Scientist: The target is ubiquitin-related modifier 1, with this sequence: MAEATAEKETPLVSITVEFSGGLEMLFSDQRQHKLVIPAHDKDSKPVTIAYLIDYLCQHVMKDSRKELFVLDNHIRPGILVLINDADWELEGEESYEVQSGDNILFVSTLHGG

The starting design is a 73-residue minibinder: SEQGLRDMEILREQHRRLQAFMREAGASPEGIALIDAKRAELLEEMRRRGVLPEVVELADEVFTRSIARFAAQ

Backbone model:
Amino acid sequence: MAEATAEKETPLVSITVEFSGGLEMLFSDQRQHKLVIPAHDKDSKPVTIAYLIDYLCQHVMKDSRKELFVLDNHIRPGILVLINDADWELEGEESYEVQSGDNILFVSTLHGG
Amino acid sequence: SEQGLRDMEILREQHRRLQAFMREAGASPEGIALIDAKRAELLEEMRRRGVLPEVVELADEVFTRSIARFAAQ
Repeated sequence: MAEATAEKETPLVSITVEFSGGLEMLFSDQRQHKLVIPAHDKDSKPVTIAYLIDYLCQHVMKDSRKELFVLDNHIRPGILVLINDADWELEGEESYEVQSGDNILFVSTLHGG
Repeated sequence: SEQGLRDMEILREQHRRLQAFMREAGASPEGIALIDAKRAELLEEMRRRGVLPEVVELADEVFTRSIARFAAQ
């Protein structure tokens, strides 16, 4: 018996997101999150770190204090973002296109500020 | 806080220095030994500059992860 499906494949990326320095408190006190997200956003553009940050706030964050992570639609100053252990500054920051197998680490202290 | 933000910027600075050093030293056993010594040097510089101990601990975590990934390539 053969079954043909007419459904479009929805490309996906599988990544690991990690939090350290207290940021994990915003995300269920869980340091590592294995996520499967769409490869393209609603406008058919490749998903980026900017997309991921928004996704984390909308779907993963379990704490109402979004300002400890995002300020003015950008990650809060003082948060270090590592893409496969490289500072995201070297990879294009918010514009970096996320790839399957990527490890994204967000590091900050929640010390005053 | 201002100190916390400054200390995180110092962490970023030291991490950039470590990564540049790793690229030059290479992933041979000899290169990895030099990189580990550099990691210790960079952490000690942070302590001398008055970086908060918790930020030094975060730096050690970040540097150690970077070295491990570099060594595994």

How does it sit on the target?

Colleague: All the structures and binding effects here are computed predictions, not measurements. The binder uses helices 1 and 3. Its Met8, Leu58 and Val62 cover a hydrophobic patch formed by the target's strand residues Leu80, Leu82 and Val107. Around that patch, binder Arg12 forms salt bridges with target Asp87 and Glu89, Arg65 with target Glu18 and Asp85, Arg69 with target Asp85, and Glu61 with target Arg31.

Scientist: What happens with S1L, L5Y and R69N in the binder?

Colleague: Predicted affinity falls. Tyr5 rests against target Pro77 and Gly78, but position 1 loses its backbone hydrogen bond to target Gly112. Asn69 hydrogen-bonds to target Asp85, whereas arginine makes a salt bridge there and also bonds to the Asn84 backbone. Losing that charge may matter, though the three replacements aren't separated.

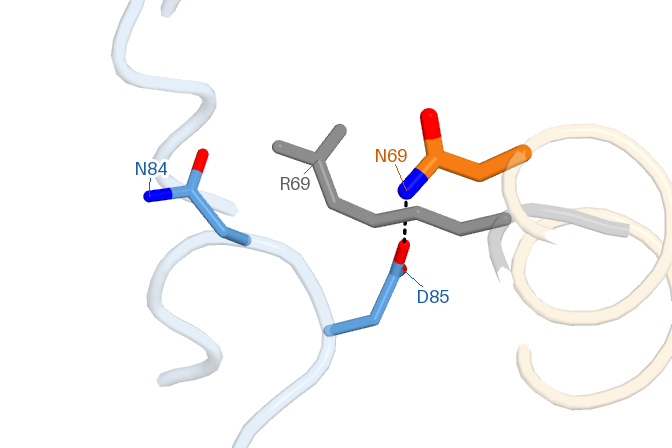
R69N beside target Asn84 and Asp85, with the old side chain gray, the new one orange and target residues blue. The close-ups each come from a single predicted structure, whose polar contacts are dashed; the text counts only contacts that most of the models share.

Scientist: And S1T with E61P, again on the starting design?

Colleague: Predicted affinity is about the same, so the starting design stays. Thr1 keeps the backbone bond to target Gly112. Pro61 gives up glutamate's hydrogen bond to target Ser20 and its salt bridge to target Arg31, which suggests that those links contribute little.

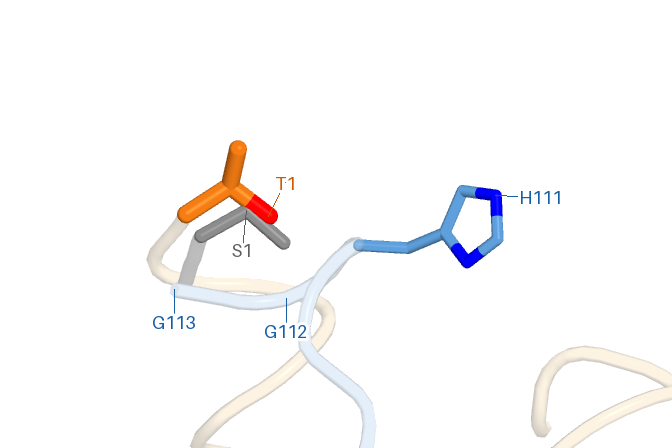
S1T near target His111, Gly112 and Gly113.

Scientist: What about L58F with R65M?

Colleague: Predicted affinity falls sharply. This variant can't be placed reliably on the target, so there are no new contacts to interpret. Methionine cannot reproduce Arg65's salt bridges, and phenylalanine might crowd the spot where Leu58 meets target Gly21 and Val107, but both explanations are inferences.

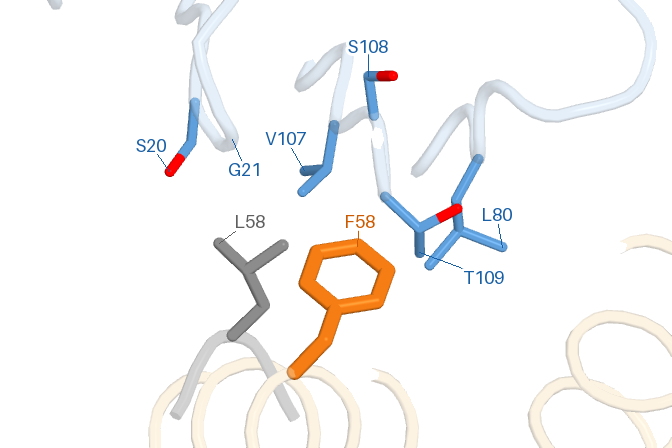
L58F with target Ser20, Gly21 and Val107.

Scientist: What does R16H do alone?

Colleague: It raises predicted affinity, making this the best design so far. Arg16, on helix 1, only grazes target Glu89, while histidine lies against both Asp87 and Glu89 and hydrogen-bonds to them. Binder His15 and Gln19 also settle against target Ala86. A compact ring that donates hydrogen bonds seems to fit this acidic edge better than a long, flexible cation.

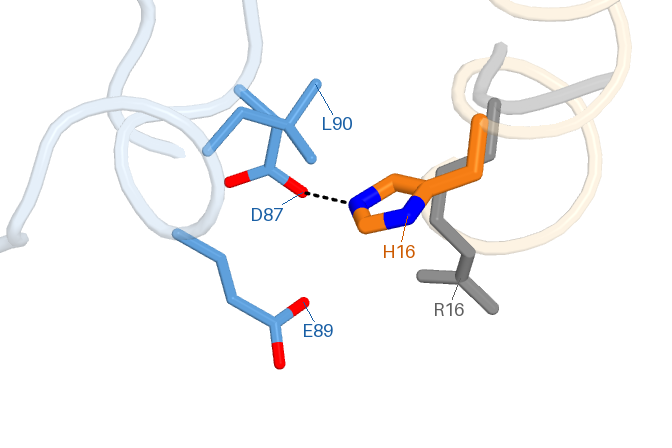
R16H with target Asp87, Glu89 and Leu90.

Scientist: With His16 carried forward, how do M8Q and R69Y fare?

Colleague: There is a large fall in predicted affinity. Gln8 bonds to the backbone of target Gly78 but lacks methionine's contact with Val107. Tyr69 still touches target Asp85, without the salt bridge or the bond to Asn84. Either the lost hydrophobic cover or the lost charge pair could be responsible.

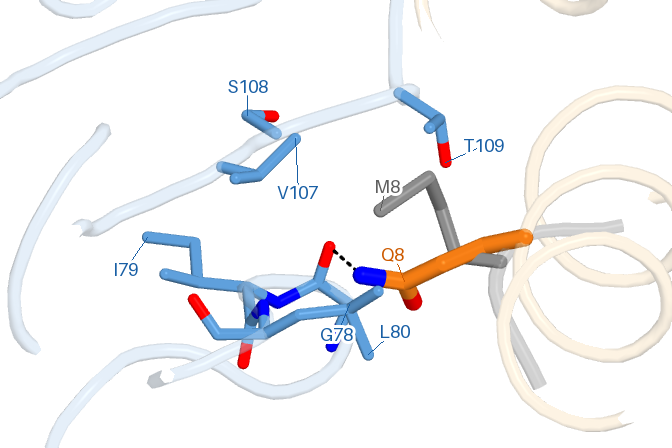
M8Q with target Gly78, Val107 and Thr109.

Scientist: Suppose the replacements are V62M and R65A.

Colleague: Predicted affinity falls steeply. Met62 extends beyond target Leu82 to Leu80 and Val107. Alanine, however, is too short for any of Arg65's interactions with the target: salt bridges to Glu18 and Asp85, a hydrogen bond to Asn103 and packing against Leu105. That network is the likelier loss, although methionine may contribute.

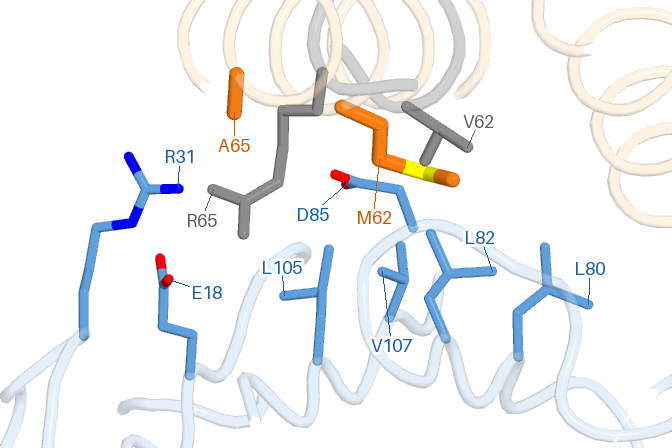
V62M and R65A with target Glu18, Leu82, Asp85 and Leu105.

Scientist: How about Q19H?

Colleague: Predicted affinity hardly moves, and Gln19 stays. Histidine keeps the contact with target Ala86 and adds a hydrogen bond to the Asp85 backbone. Such a bond may only repay the cost of taking both partners away from water.

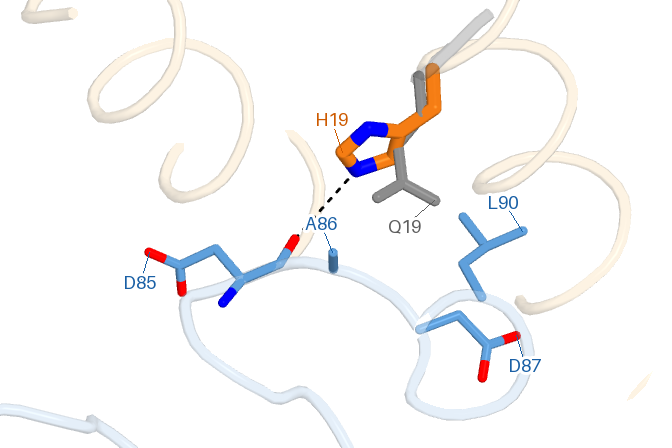
Q19H with target Asp85, Ala86, Asp87 and Leu90.

Scientist: What comes of H15E, L52Q and S66R together?

Colleague: A large fall in predicted affinity. His15 bonds to the backbone of target Asp85, whereas Glu15 puts a negative charge near target Asp87, so repulsion is plausible. Arg66 trades serine's hydrogen bond to Asp85 for simple contact, and binder Arg65 loses its links to target Asp85 and Asn103. Position 52, in a loop, has no lasting contact either way.

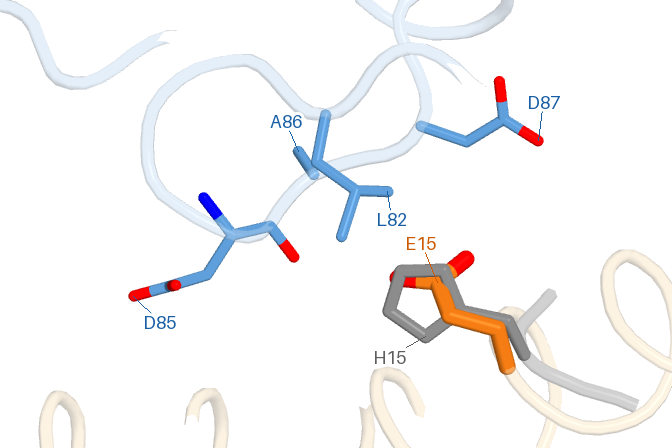
H15E with target Asp85, Ala86 and Asp87.

Scientist: And L58M by itself?

Colleague: Predicted affinity falls. On helix 3, methionine keeps target Val107 but exchanges target Gly21 for Ser108, and binder Glu61 loses its bond to target Ser20. The side chain is still hydrophobic, so the cost may lie in how it sits.

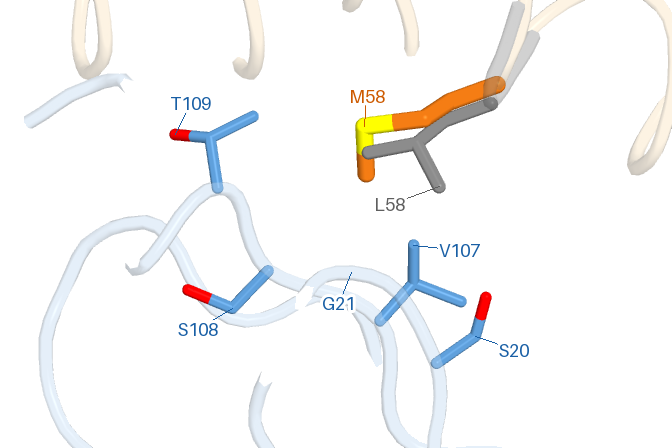
L58M with target Gly21, Val107 and Ser108.

Scientist: What does V62A do?

Colleague: Predicted affinity falls a long way. Valine sits against target Leu82, which alanine scarcely reaches. As this is the only replacement, it is good evidence that position 62 needs enough nonpolar bulk to cover that strand.

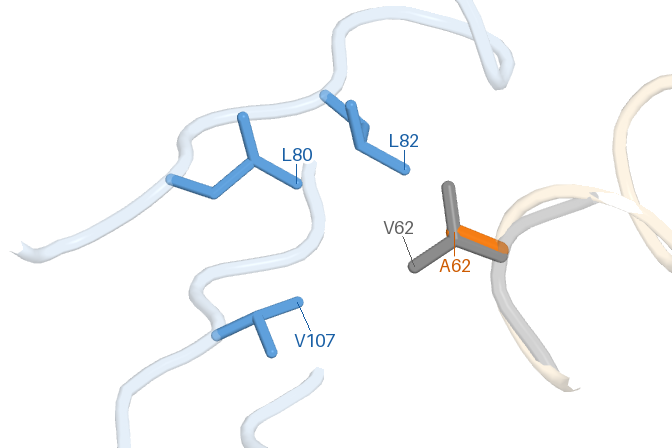
V62A with target Leu80, Leu82 and Val107.

Scientist: What if M8F is paired with H16R?

Colleague: Predicted affinity falls sharply. Phe8 touches target Gly78, Ile79, Leu80 and Thr109 but leaves Val107. Arg16 makes a salt bridge to target Glu89 in place of histidine's hydrogen bonds and packing there and at Asp87. Undoing the earlier gain probably explains part of this, leaving phenylalanine's share uncertain.

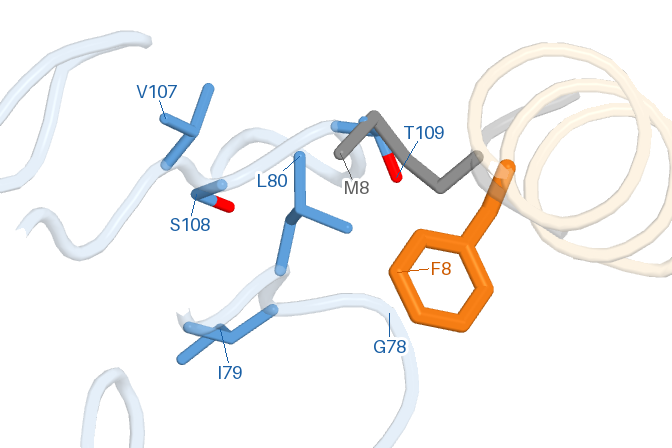
M8F with target Gly78, Ile79, Leu80 and Thr109.

Scientist: How does the variant with G4S, E54Y and S66R compare?

Colleague: Predicted affinity is essentially level, so none is kept. Ser4 only brushes the target, Tyr54 gains contact with target Gly21 and Thr109, and Arg66 again drops the bond to the target's Asp85 backbone. Since S66R is tolerated here, H15E looks more suspect in the earlier variant containing both.

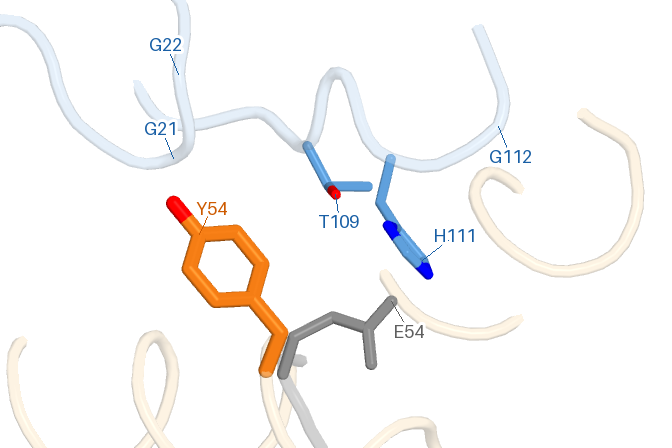
E54Y with target Gly21 and Thr109.

Scientist: And H16E with L58I?

Colleague: The fall in predicted affinity is large. Glu16 loses histidine's hydrogen bonds and faces the like charge of target Glu89, while neighboring binder His15 lets go of target Asp85 and Ala86. Ile58 retains target Val107 but not Gly21. Repulsion at the acidic edge is a reasonable reading, though neither replacement is isolated.

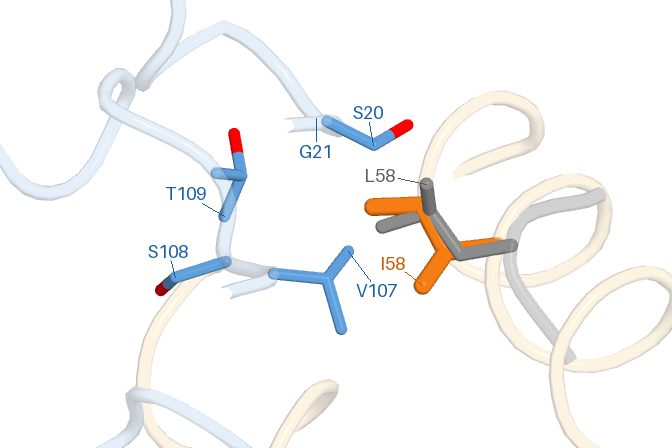
L58I with target Gly21 and Val107.

Scientist: What about E54D with S66A?

Colleague: Predicted affinity rises, and this becomes the best design so far. Position 54 swaps a faint contact with target Thr109 for one with His111. Ala66 gives up serine's bond to the backbone of target Asp85, while binder Gln19 gains one to that backbone. These contacts don't really explain the gain.

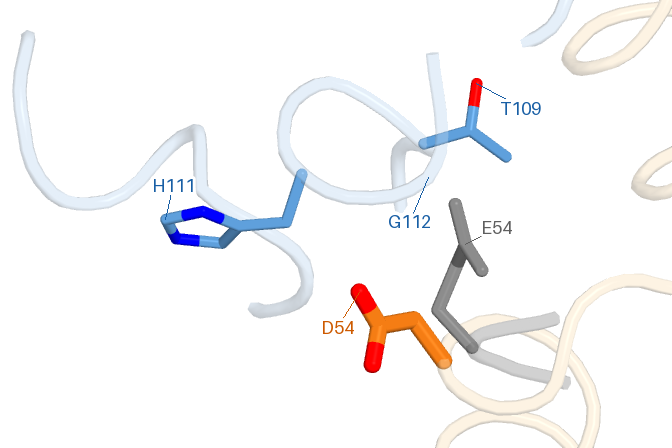
E54D with target Thr109, His111 and Gly112.

Scientist: Keeping those two, what do H15R and V62M do?

Colleague: Predicted affinity falls steeply. Arg15 keeps the bond to target Asp85 but shifts its packing from Ala86 and Asp87 to Leu82. Met62 touches target Leu82 too, plus Val107, and binder Arg69 loses its bond to target Asn84. Two long side chains may be crowding one site.

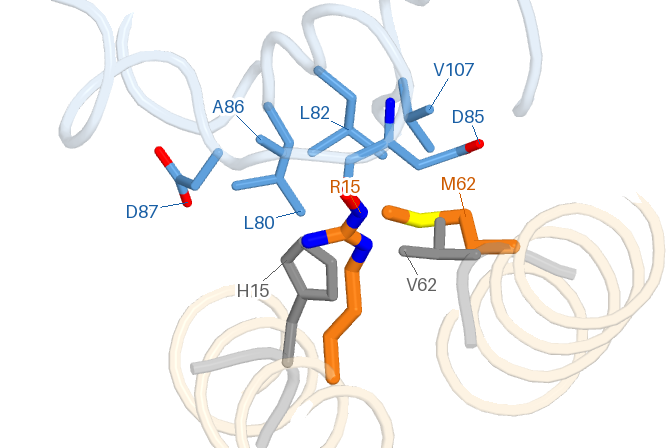
H15R and V62M with target Leu82, Asp85, Ala86 and Val107.

Scientist: How about M8Q, R12K and E61S?

Colleague: Together they bring a large fall in predicted affinity. Gln8 loses target Val107. Lys12 keeps target Leu80 and Glu89 but not Asp87, whereas arginine's broad charged tip spans both acids. Ser61 loses target Ser20 and Arg31, but proline sheds those links with little effect, which points toward positions 8 and 12.

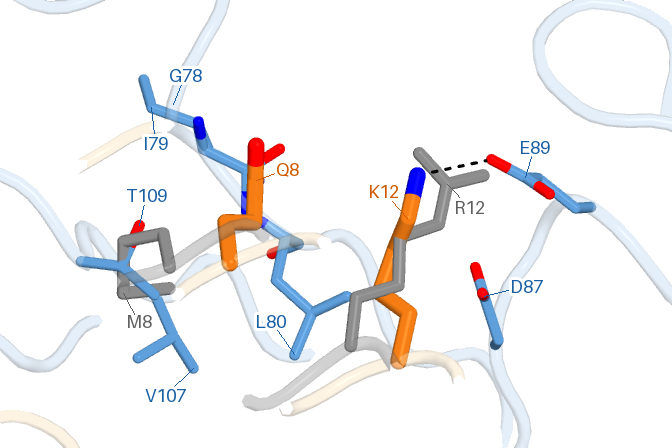
M8Q and R12K with target Leu80, Asp87, Glu89 and Val107.

Scientist: What happens with H15N, Q19L and A66H?

Colleague: Predicted affinity falls heavily. Positions 15 and 19 both lose their bonds to the backbone of target Asp85 and contact Asp87. The much larger His66 bonds to that backbone and lies across target Leu82, Ala86 and Asp87, and binder Arg12 loses both salt bridges. Bulk at 66 may displace helix 1, though Leu19 could also matter.

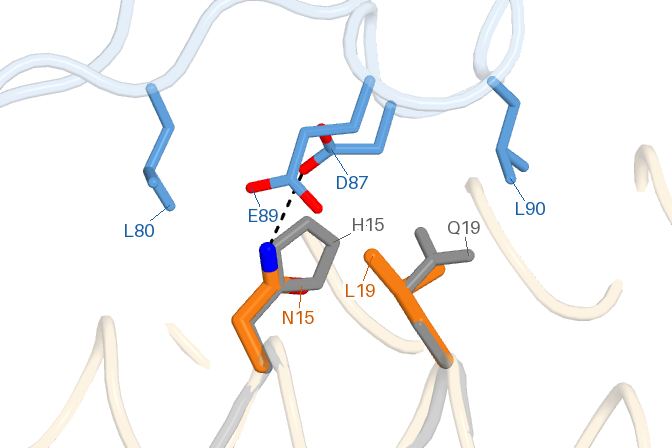
H15N and Q19L with target Asp87, Glu89 and Leu90, the old binder laid onto the new pose.

Scientist: And H15N with L58Q and V62I?

Colleague: Predicted affinity rises, so all three enter the best design so far. Asn15 bonds to the backbones of target Asp85 and Asp87. Ile62, one carbon larger than valine, keeps target Leu82 and reaches Leu105, while binder Met8 and Leu11 gain contact with target Leu80. Gln58 only skims the surface leucine covers. The gains at 15 and 62 plausibly outweigh that, but no single replacement can take the credit.

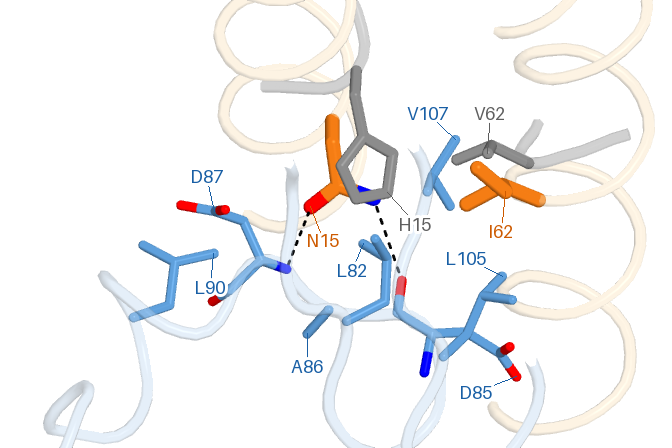
H15N and V62I with target Leu82, Asp85, Asp87 and Leu105.

Scientist: From there, what do Q19M, Q58L and E61V give?

Colleague: A fall in predicted affinity. Leu58 regains target Val107, but Met19 loses glutamine's bond to the target's Asp85 backbone, Val61 loses the salt bridge to target Arg31, and binder Met8 slips off target Leu80. Similar polar losses are tolerated in other variants, so the cause is unclear.

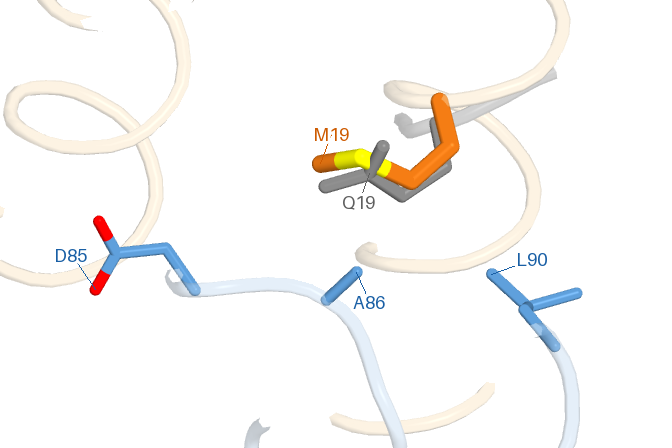
Q19M with target Asp85, Ala86 and Leu90.

Scientist: Which design is best overall?

Colleague: The one carrying H15N, R16H, E54D, L58Q, V62I and S66A. Its predicted affinity is far above the starting design's, and its interface is modelled with confidence.

Its sequence is: SEQGLRDMEILREQNHRLQAFMREAGASPEGIALIDAKRAELLEEMRRRGVLPDVVEQADEIFTRAIARFAAQ

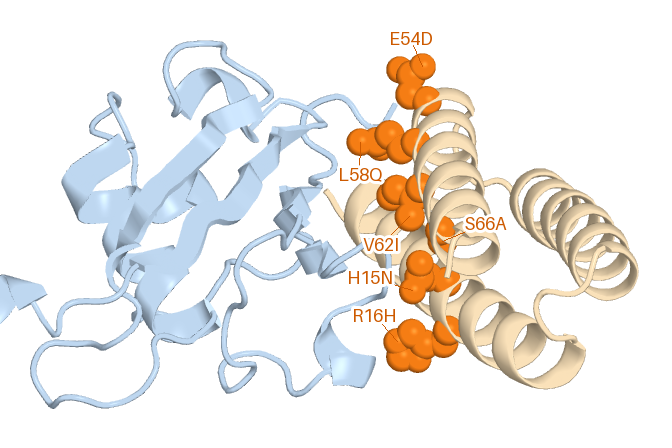
The whole final complex, with the target pale blue, the binder pale orange and side chains that differ from the start as orange spheres.

Scientist: So what does this target want from a binder?

Colleague: The predictions favor well-fitted hydrophobic cover over the target's strands: binder Met8 and Leu11 on target Leu80, Met8 also on Val107, and a branched residue at 62, isoleucine in the best design, on Leu82 and Leu105. Alanine at 62 is too small, and methionine there appears only in variants that fare much worse.

Around that patch, they favor arginines at binder positions 12, 65 and 69 to pair with the target's acids, and hydrogen-bonding side chains, Asn15, His16 and Gln19, along the target's stretch from Asp85 to Leu90. Histidine at 16 is the only gain shown by a lone replacement. Position 66 can be small, 61 is fairly tolerant, and 58 need not be hydrophobic.

They argue against glutamate at 15 or 16, glutamine at 8 and removing those arginines, though these warnings come from combined replacements. Extra contacts alone are no assurance of higher predicted affinity.